Target, a RelE/ParE family toxin of a betaproteobacterial type II toxin-antitoxin system: MCAIGVHSQGMALFHFIETSIFTAQVKELLTDDEYRELQRRLIDNPETGDLMEGTGGARKVRHGARGKGKSGGVRAIYYYAKQDGQIFMLVIYPKSEQDNLSKAQRNALKSIIKELDDGS

Starting binder, a 118-residue nanobody: QVQLVESGGGLVQPGGSLRLSCAASGFNFLLHLIIWVRQAPGKGPEWIAYIFLLIFITRDDSTKGRFTISRDNAKNTLYLQMTSLKPEDTALYYCARESLFSGDLDYRGPGTQVTVSS

A model of the two together, with the target as the first chain:
Amino acid sequence: MCAIGVHSQGMALFHFIETSIFTAQVKELLTDDEYRELQRRLIDNPETGDLMEGTGGARKVRHGARGKGKSGGVRAIYYYAKQDGQIFMLVIYPKSEQDNLSKAQRNALKSIIKELDDGS
Amino acid sequence: QVQLVESGGGLVQPGGSLRLSCAASGFNFLLHLIIWVRQAPGKGPEWIAYIFLLIFITRDDSTKGRFTISRDNAKNTLYLQMTSLKPEDTALYYCARESLFSGDLDYRGPGTQVTVSS
């Protein structure tokens, strides 16, 4: 069951929509405080992550994970659907071998994002 | 036609190994969230692994590093390698395609039985 977070008290409301894999991994990789801080960063600027070429709008953001002993931090891949104020949290992983996604992975993201834009 | 077919189960003694397969057809599993699940008689389903965008996540608390995930791109097949099997691993093992955000399983295989018994 995917979690939807609504942040009130501000100029805009954002809906965080998580994939099941993101939900499982974020509990493993970040403390609750670290995840709230990641969400706050995205609320402050949903475009803070680097656009990932060839994906149709996915972004990668780096975040600290010192509370869980991840010295290199984590990477979160998300898609900001600006029209609806939705932030789709797609996958999160430690810095390891996954610092840059392959062309096949980027093409897969493009297809997924196209479906998200089309309203699936 | 979307299909998921598991194989590789069987009867094995404690400490043994099995390699389960999940053969996918009719879709590109790079574009979908795939989950391995096991279900013992009289118990609820227990997730074992998530696979998305070639990122594999296995559940450490119940498997303690004994299970690993791999894939064969040429065969559109995922593998669950199980080692040091214990009687508590006895279950029906199946793979399923999960809707990315709802958590609903839109397709699942019939499963393959793993029985660990001396």

The site spans two helical stretches of the target, S20 to E28 and A104 to L116, and strand residues including I17, F88, L90, V91 and Y93. Numbering is sequential along each chain rather than by an antibody scheme, and residues belong to the binder unless marked as the target's. All structures and effects on binding come from prediction, not from experiment.

## Trial 1: L30→D

L30, in CDR1, rests against target A104. L30→D yields a binder predicted to grip about as firmly as the starting design, and is not kept. The aspartate only grazes target A108, suggesting that the leucine's contact contributes little.

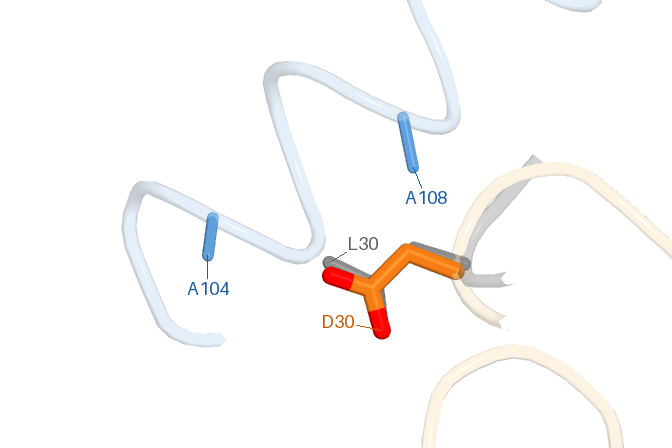
L30→D beside target A104 and A108, with the old side chain gray, the new one orange and target residues blue. In every panel, a dashed line is a polar contact in that particular model; the text goes by what most predictions agree on, which may be fewer bonds.

## Trial 2: L33→S/L100→N/F101→M/S102→E

L33 touches target I21. In CDR3, L100 contacts target T19, S20 and I112, F101 lies among target I17, E18, T19, F88, L90 and L116, and S102 brushes the target's N-terminus. With these mutations, predicted affinity falls sharply. The variant cannot be placed reliably; loss of nonpolar surface is a plausible cause.

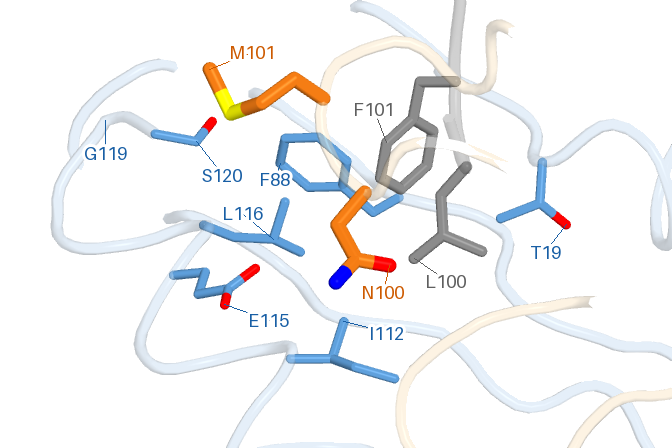
F101→M and L100→N, overlaid on the earlier pose, near target T19, F88, I112 and L116.

## Trial 3: F29→I

F29, in CDR1, has no consistent contact with the target. Modelled binding holds steady after F29→I, and the starting design is retained. The isoleucine makes no lasting contact either, so the position probably lies outside the interface.

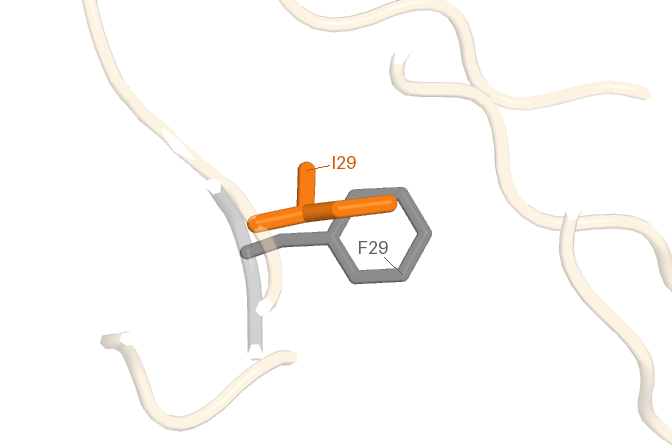
F29→I, with no target residue near enough to show.

## Trial 4: L31→V/F101→N

L31 lies against target A108, and F101 covers the patch around target F88 and L90. This variant is predicted to be a weaker binder than the starting design. Its placement is uncertain, but a small amide seems poorly suited to that largely nonpolar patch, and the shorter valine may also contribute.

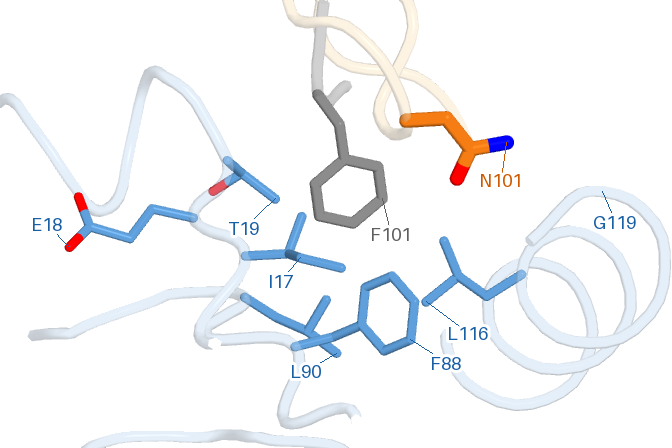
F101→N among target I17, T19, F88, L90 and L116.

## Trial 5: L53→F/G103→F

L53, in CDR2, touches target L109 and forms a backbone hydrogen bond with target Q105, while G103 skims target M1 and C2. The two mutations are computed to disfavor binding. No dependable structure emerges, although either added ring could crowd its surroundings.

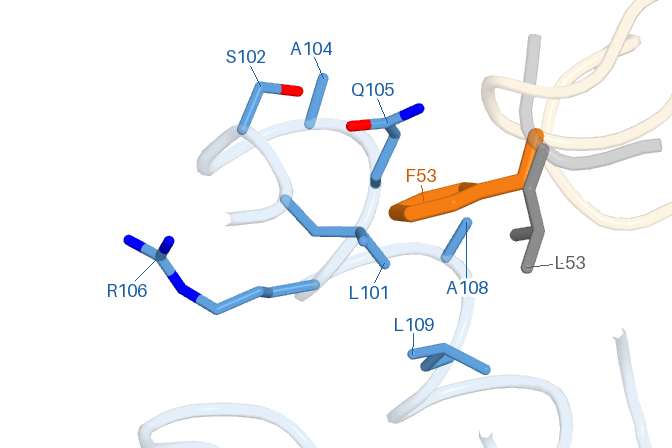
L53→F, overlaid on the earlier pose, near target L101, Q105, A108 and L109.

## Trial 6: F52→I

F52, in CDR2, bridges the two helices at target I21 and I112. F52→I yields a binder expected to grip less firmly than the starting design. Its contacts cannot be assigned, but isoleucine, which branches next to the backbone, may have an awkward shape for this space.

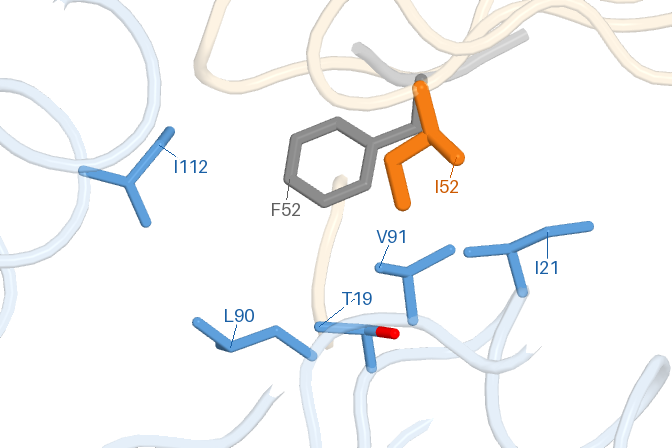
F52→I near target I21, V91 and I112.

## Trial 7: L53→S/G103→N

L53 meets target Q105 and L109, and G103 sits by the target's N-terminus. With polar residues at both positions, affinity is predicted to decrease. The binding geometry is unresolved; serine presumably offers target L109 too little nonpolar surface, though losing the glycine may also matter.

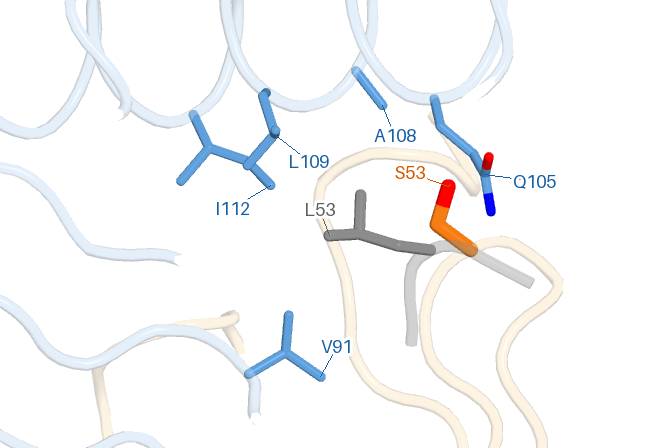
L53→S, overlaid on the earlier pose, near target V91, Q105, L109 and I112.

## Trial 8: L53→F/I55→V/E98→R/L100→P

L53 contacts target L109, and I55 contacts target V91 and Y93. E98 and the backbone of L100 both hydrogen-bond to target S20. Computed binding deteriorates greatly, and the starting design remains the best so far. There is no trustworthy structure, but the charge reversal and the proline could both disturb the contacts around target S20.

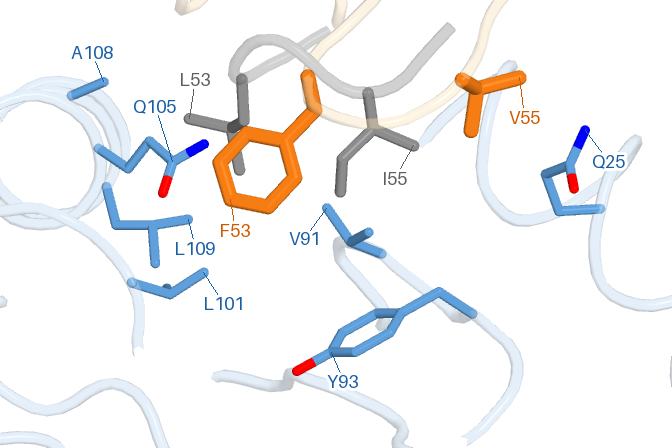
L53→F and I55→V near target V91, Y93, Q105 and L109.

## Trial 9: Y50→S/L54→D

In CDR2, Y50 lies on target S20, I21 and A24, while L54 grazes target Q105. This variant is predicted to be a stronger binder than the starting design, and both mutations are carried forward.

S50 makes no stable contact, and D54 still only grazes target Q105. Nearby, F52 reaches target V91, and F56 takes over target V91 and Y93 from I55. Removing the bulky tyrosine may let the loop resettle, or aspartate may suit an exposed position better than leucine.

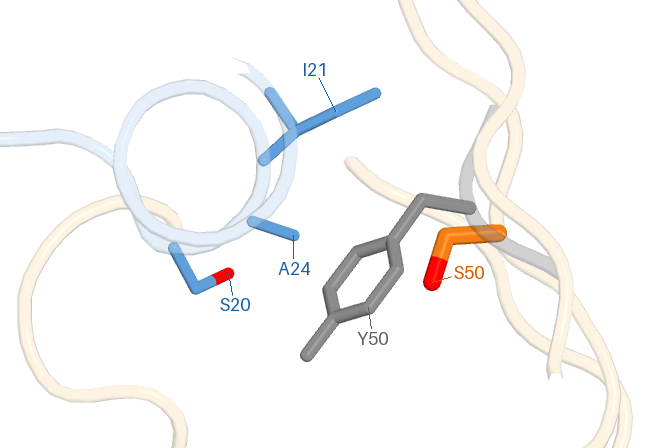
Y50→S beside target S20, I21 and A24.

## Trial 10: I55→V/E98→D

I55 now rests on target Q98, and E98 hydrogen-bonds to target S20. Shortening both is predicted to disfavor binding relative to the best design so far. V55 moves to target Q105 and D98 keeps the hydrogen bond, but L30 and L31 lose target A104 and A108, which may account for the decline.

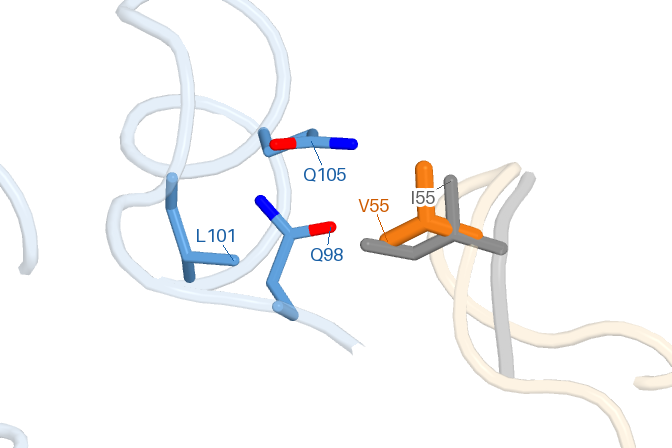
I55→V near target Q98, L101 and Q105.

## Trial 11: I57→F

I57, in CDR2, now makes only glancing contact with target I21. I57→F yields a binder predicted to grip far more firmly than the best design so far, and is kept. The ring lies against target I21, Q25 and V91, while I55 regains target Y93 as F56 withdraws. The longer side chain probably fills space that isoleucine leaves open.

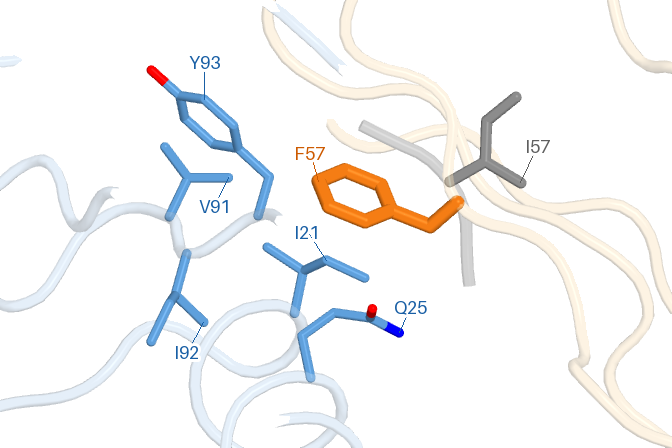
I57→F among target I21, Q25, V91 and Y93.

## Trial 12: L31→S/S50→M/F52→L/S99→K

L31 touches target A108, and F52 touches target I21, V91 and I112. S50 and S99 skim target I21 and S20, respectively. With these mutations, affinity is expected to increase, and all four are carried forward.

S31 fits against target A108 and I112, M50 reaches target S20 and I21, and L52 retains target I21 and V91. K99 has no consistent partner. W47 gains target A24, although L100 loses its backbone hydrogen bonding to target S20. Redistributing bulk may seat the binder more closely, but no single mutation can be credited.

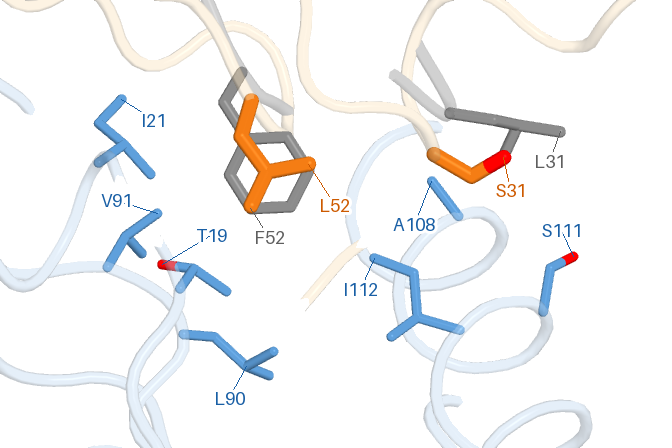
F52→L and L31→S near target I21, V91, A108 and I112.

## Trial 13: D54→P/E98→T

D54 lies against target Q105, and E98 hydrogen-bonds to target S20. Modelled binding deteriorates severely versus the best design so far. P54 touches target Q98, L101 and Q105, but T98 loses contact with the target, and M50 leaves target S20. The missing side-chain hydrogen bond is a likely cost, and proline may also strain CDR2.

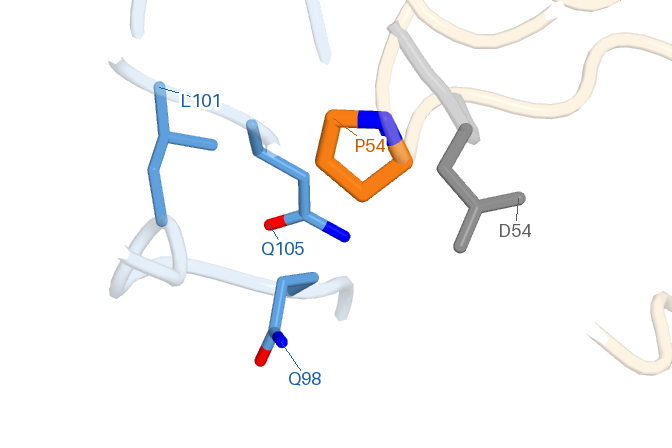
D54→P beside target Q98, L101 and Q105.

## Trial 14: S31→L/M50→Y/L52→F/F57→I

These mutations restore four starting residues. S31 touches target A108 and I112, while M50, L52 and F57 surround target I21. The variant is predicted to be a much weaker binder than the best design so far. I57 keeps target I21 and Q25 but misses target A24 and E28, and L53 loses target A108 and I112. Shorter reach at position 57 and extra bulk elsewhere may both loosen the fit.

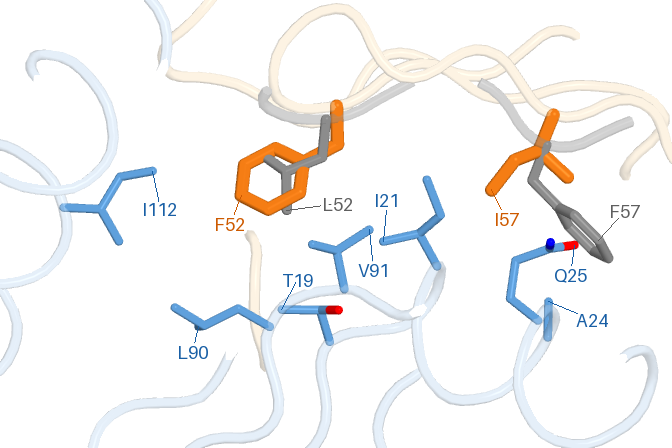
L52→F and F57→I near target I21, A24, Q25, V91 and I112.

## Trial 15: F57→Q

F57 runs along target I21, A24, Q25 and E28. F57→Q has a roughly neutral influence on predicted binding, so phenylalanine stays. Glutamine covers target I21, A24 and Q25 and hydrogen-bonds to target E28. Reach along this helix therefore seems to matter more than aromatic character.

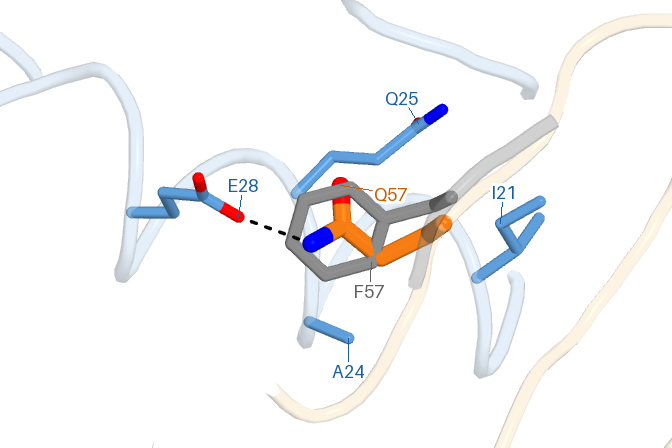
F57→Q beside target I21, A24, Q25 and E28.

## Trial 16: L30→W/S31→E/I55→V/F101→V

L30 and S31 line the helix around target A108, I55 contacts target V91 and Y93, and F101 fills the patch around target F88. The mutations yield a binder predicted to grip less firmly than the best design so far. W30 only brushes target A108, E31 touches target A108 and S111, and V55 keeps its partners. V101 scarcely reaches target F88 and L116, making the vacated patch the likeliest cause.

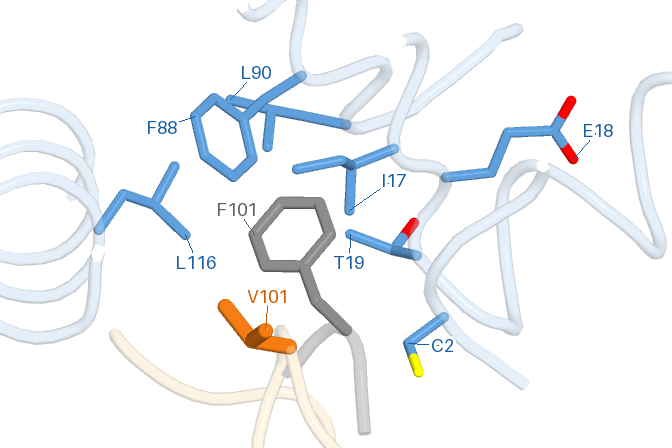
F101→V among target I17, T19, F88, L90 and L116.

## Trial 17: L30→V/L53→K/I55→L/E98→Q

L30 touches target A104, Q105 and A108, and L53 nestles among target V91, A108, L109 and I112. I55 contacts target V91 and Y93, and E98 bonds to target S20. With these mutations, computed affinity decreases.

The binder shifts: V30 loses contact, K53 lies on target A108 and S111, L55 moves to target Q105 and A108, and Q98 touches target S20 without the hydrogen bond. The cost of burying lysine's charge may drive the shift.

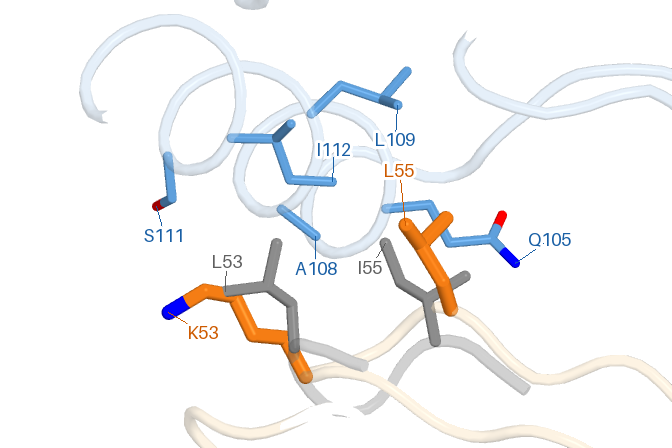
L53→K and I55→L, with the old binder overlaid on the new pose, near target Q105, A108, S111 and I112.

## Trial 18: L33→P/I51→Y/I55→L/G103→P

L33 rests on target I21, which I51 grazes. I55 contacts target V91 and Y93, and G103 skims target M1 and S20. Predicted binding deteriorates sharply versus the best design so far. Y51 and L55 keep the same partners, but neither proline holds a contact. The prolines may distort their loops, besides removing packing against target I21.

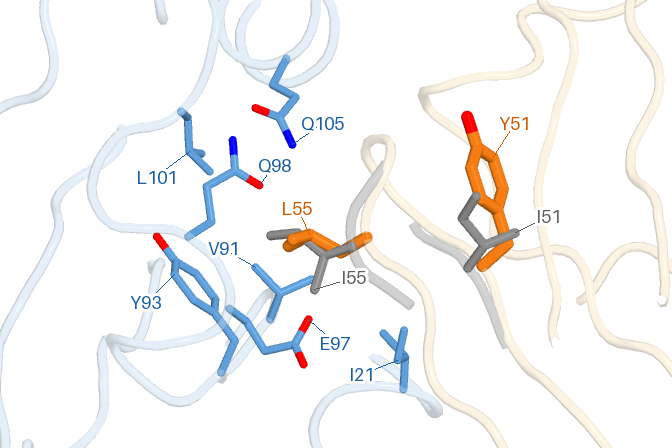
I55→L and I51→Y near target I21, V91 and Y93.

## Trial 19: D54→Y

D54 lies against target Q105. The D54→Y variant is predicted to be a weaker binder than the best design so far. Tyrosine reaches target I77, Y93, L101 and Q105 and hydrogen-bonds to target Y93. However, L53 loses target V91 and its backbone bond to target Q105, and L30 loses target A108. The new contacts apparently displace more valuable ones.

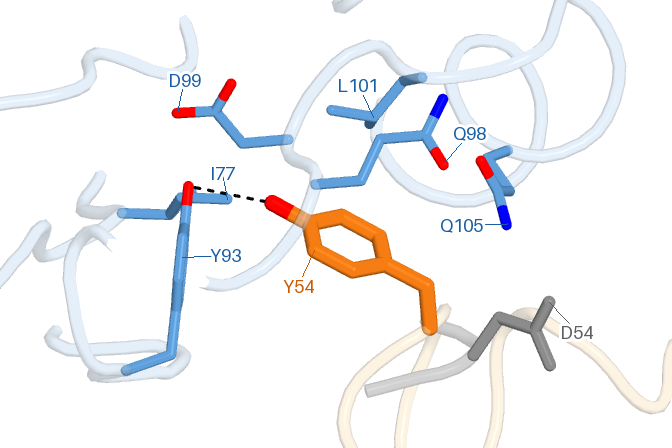
D54→Y among target I77, Y93, L101 and Q105.

## Final design and target preferences

The best design overall comes from trial 12. It carries L31→S/Y50→M/F52→L/L54→D/I57→F/S99→K, has a confidently modelled interface, and is predicted to bind far more strongly than the starting design.

Final sequence: QVQLVESGGGLVQPGGSLRLSCAASGFNFLSHLIIWVRQAPGKGPEWIAMILLDIFFTRDDSTKGRFTISRDNAKNTLYLQMTSLKPEDTALYYCAREKLFSGDLDYRGPGTQVTVSS

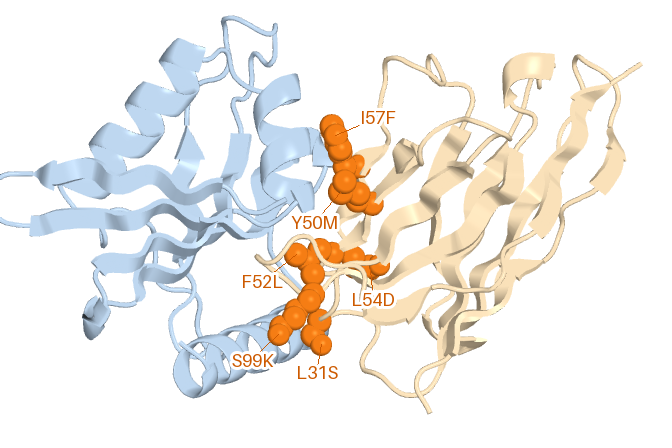
The final complex, with the target pale blue, the binder pale orange and side chains that differ from the start as orange spheres.

The predictions favor a largely nonpolar, closely fitted surface. L33, M50 and L52 gather around target I21, L53 sits between target V91 and the helix bearing target L109, and I55 covers target V91 and Y93. In CDR3, they favor leucine at 100, a large hydrophobic ring at 101 and glutamate at 98 to hydrogen-bond with target S20. Position 57 gives the only gain traced to a single mutation and calls for reach along the helix bearing target Q25, supplied about equally by phenylalanine or glutamine. Small polar residues appear to suit positions 31 and 54.

The predictions argue against isoleucine at 52 and tyrosine at 54, each tested alone. Combined mutations also caution, less conclusively, against shrinking F101, replacing L53 with a polar, charged or aromatic residue, and introducing prolines into the binding loops. Added contacts are not favored for their own sake when they disturb the packing already in place.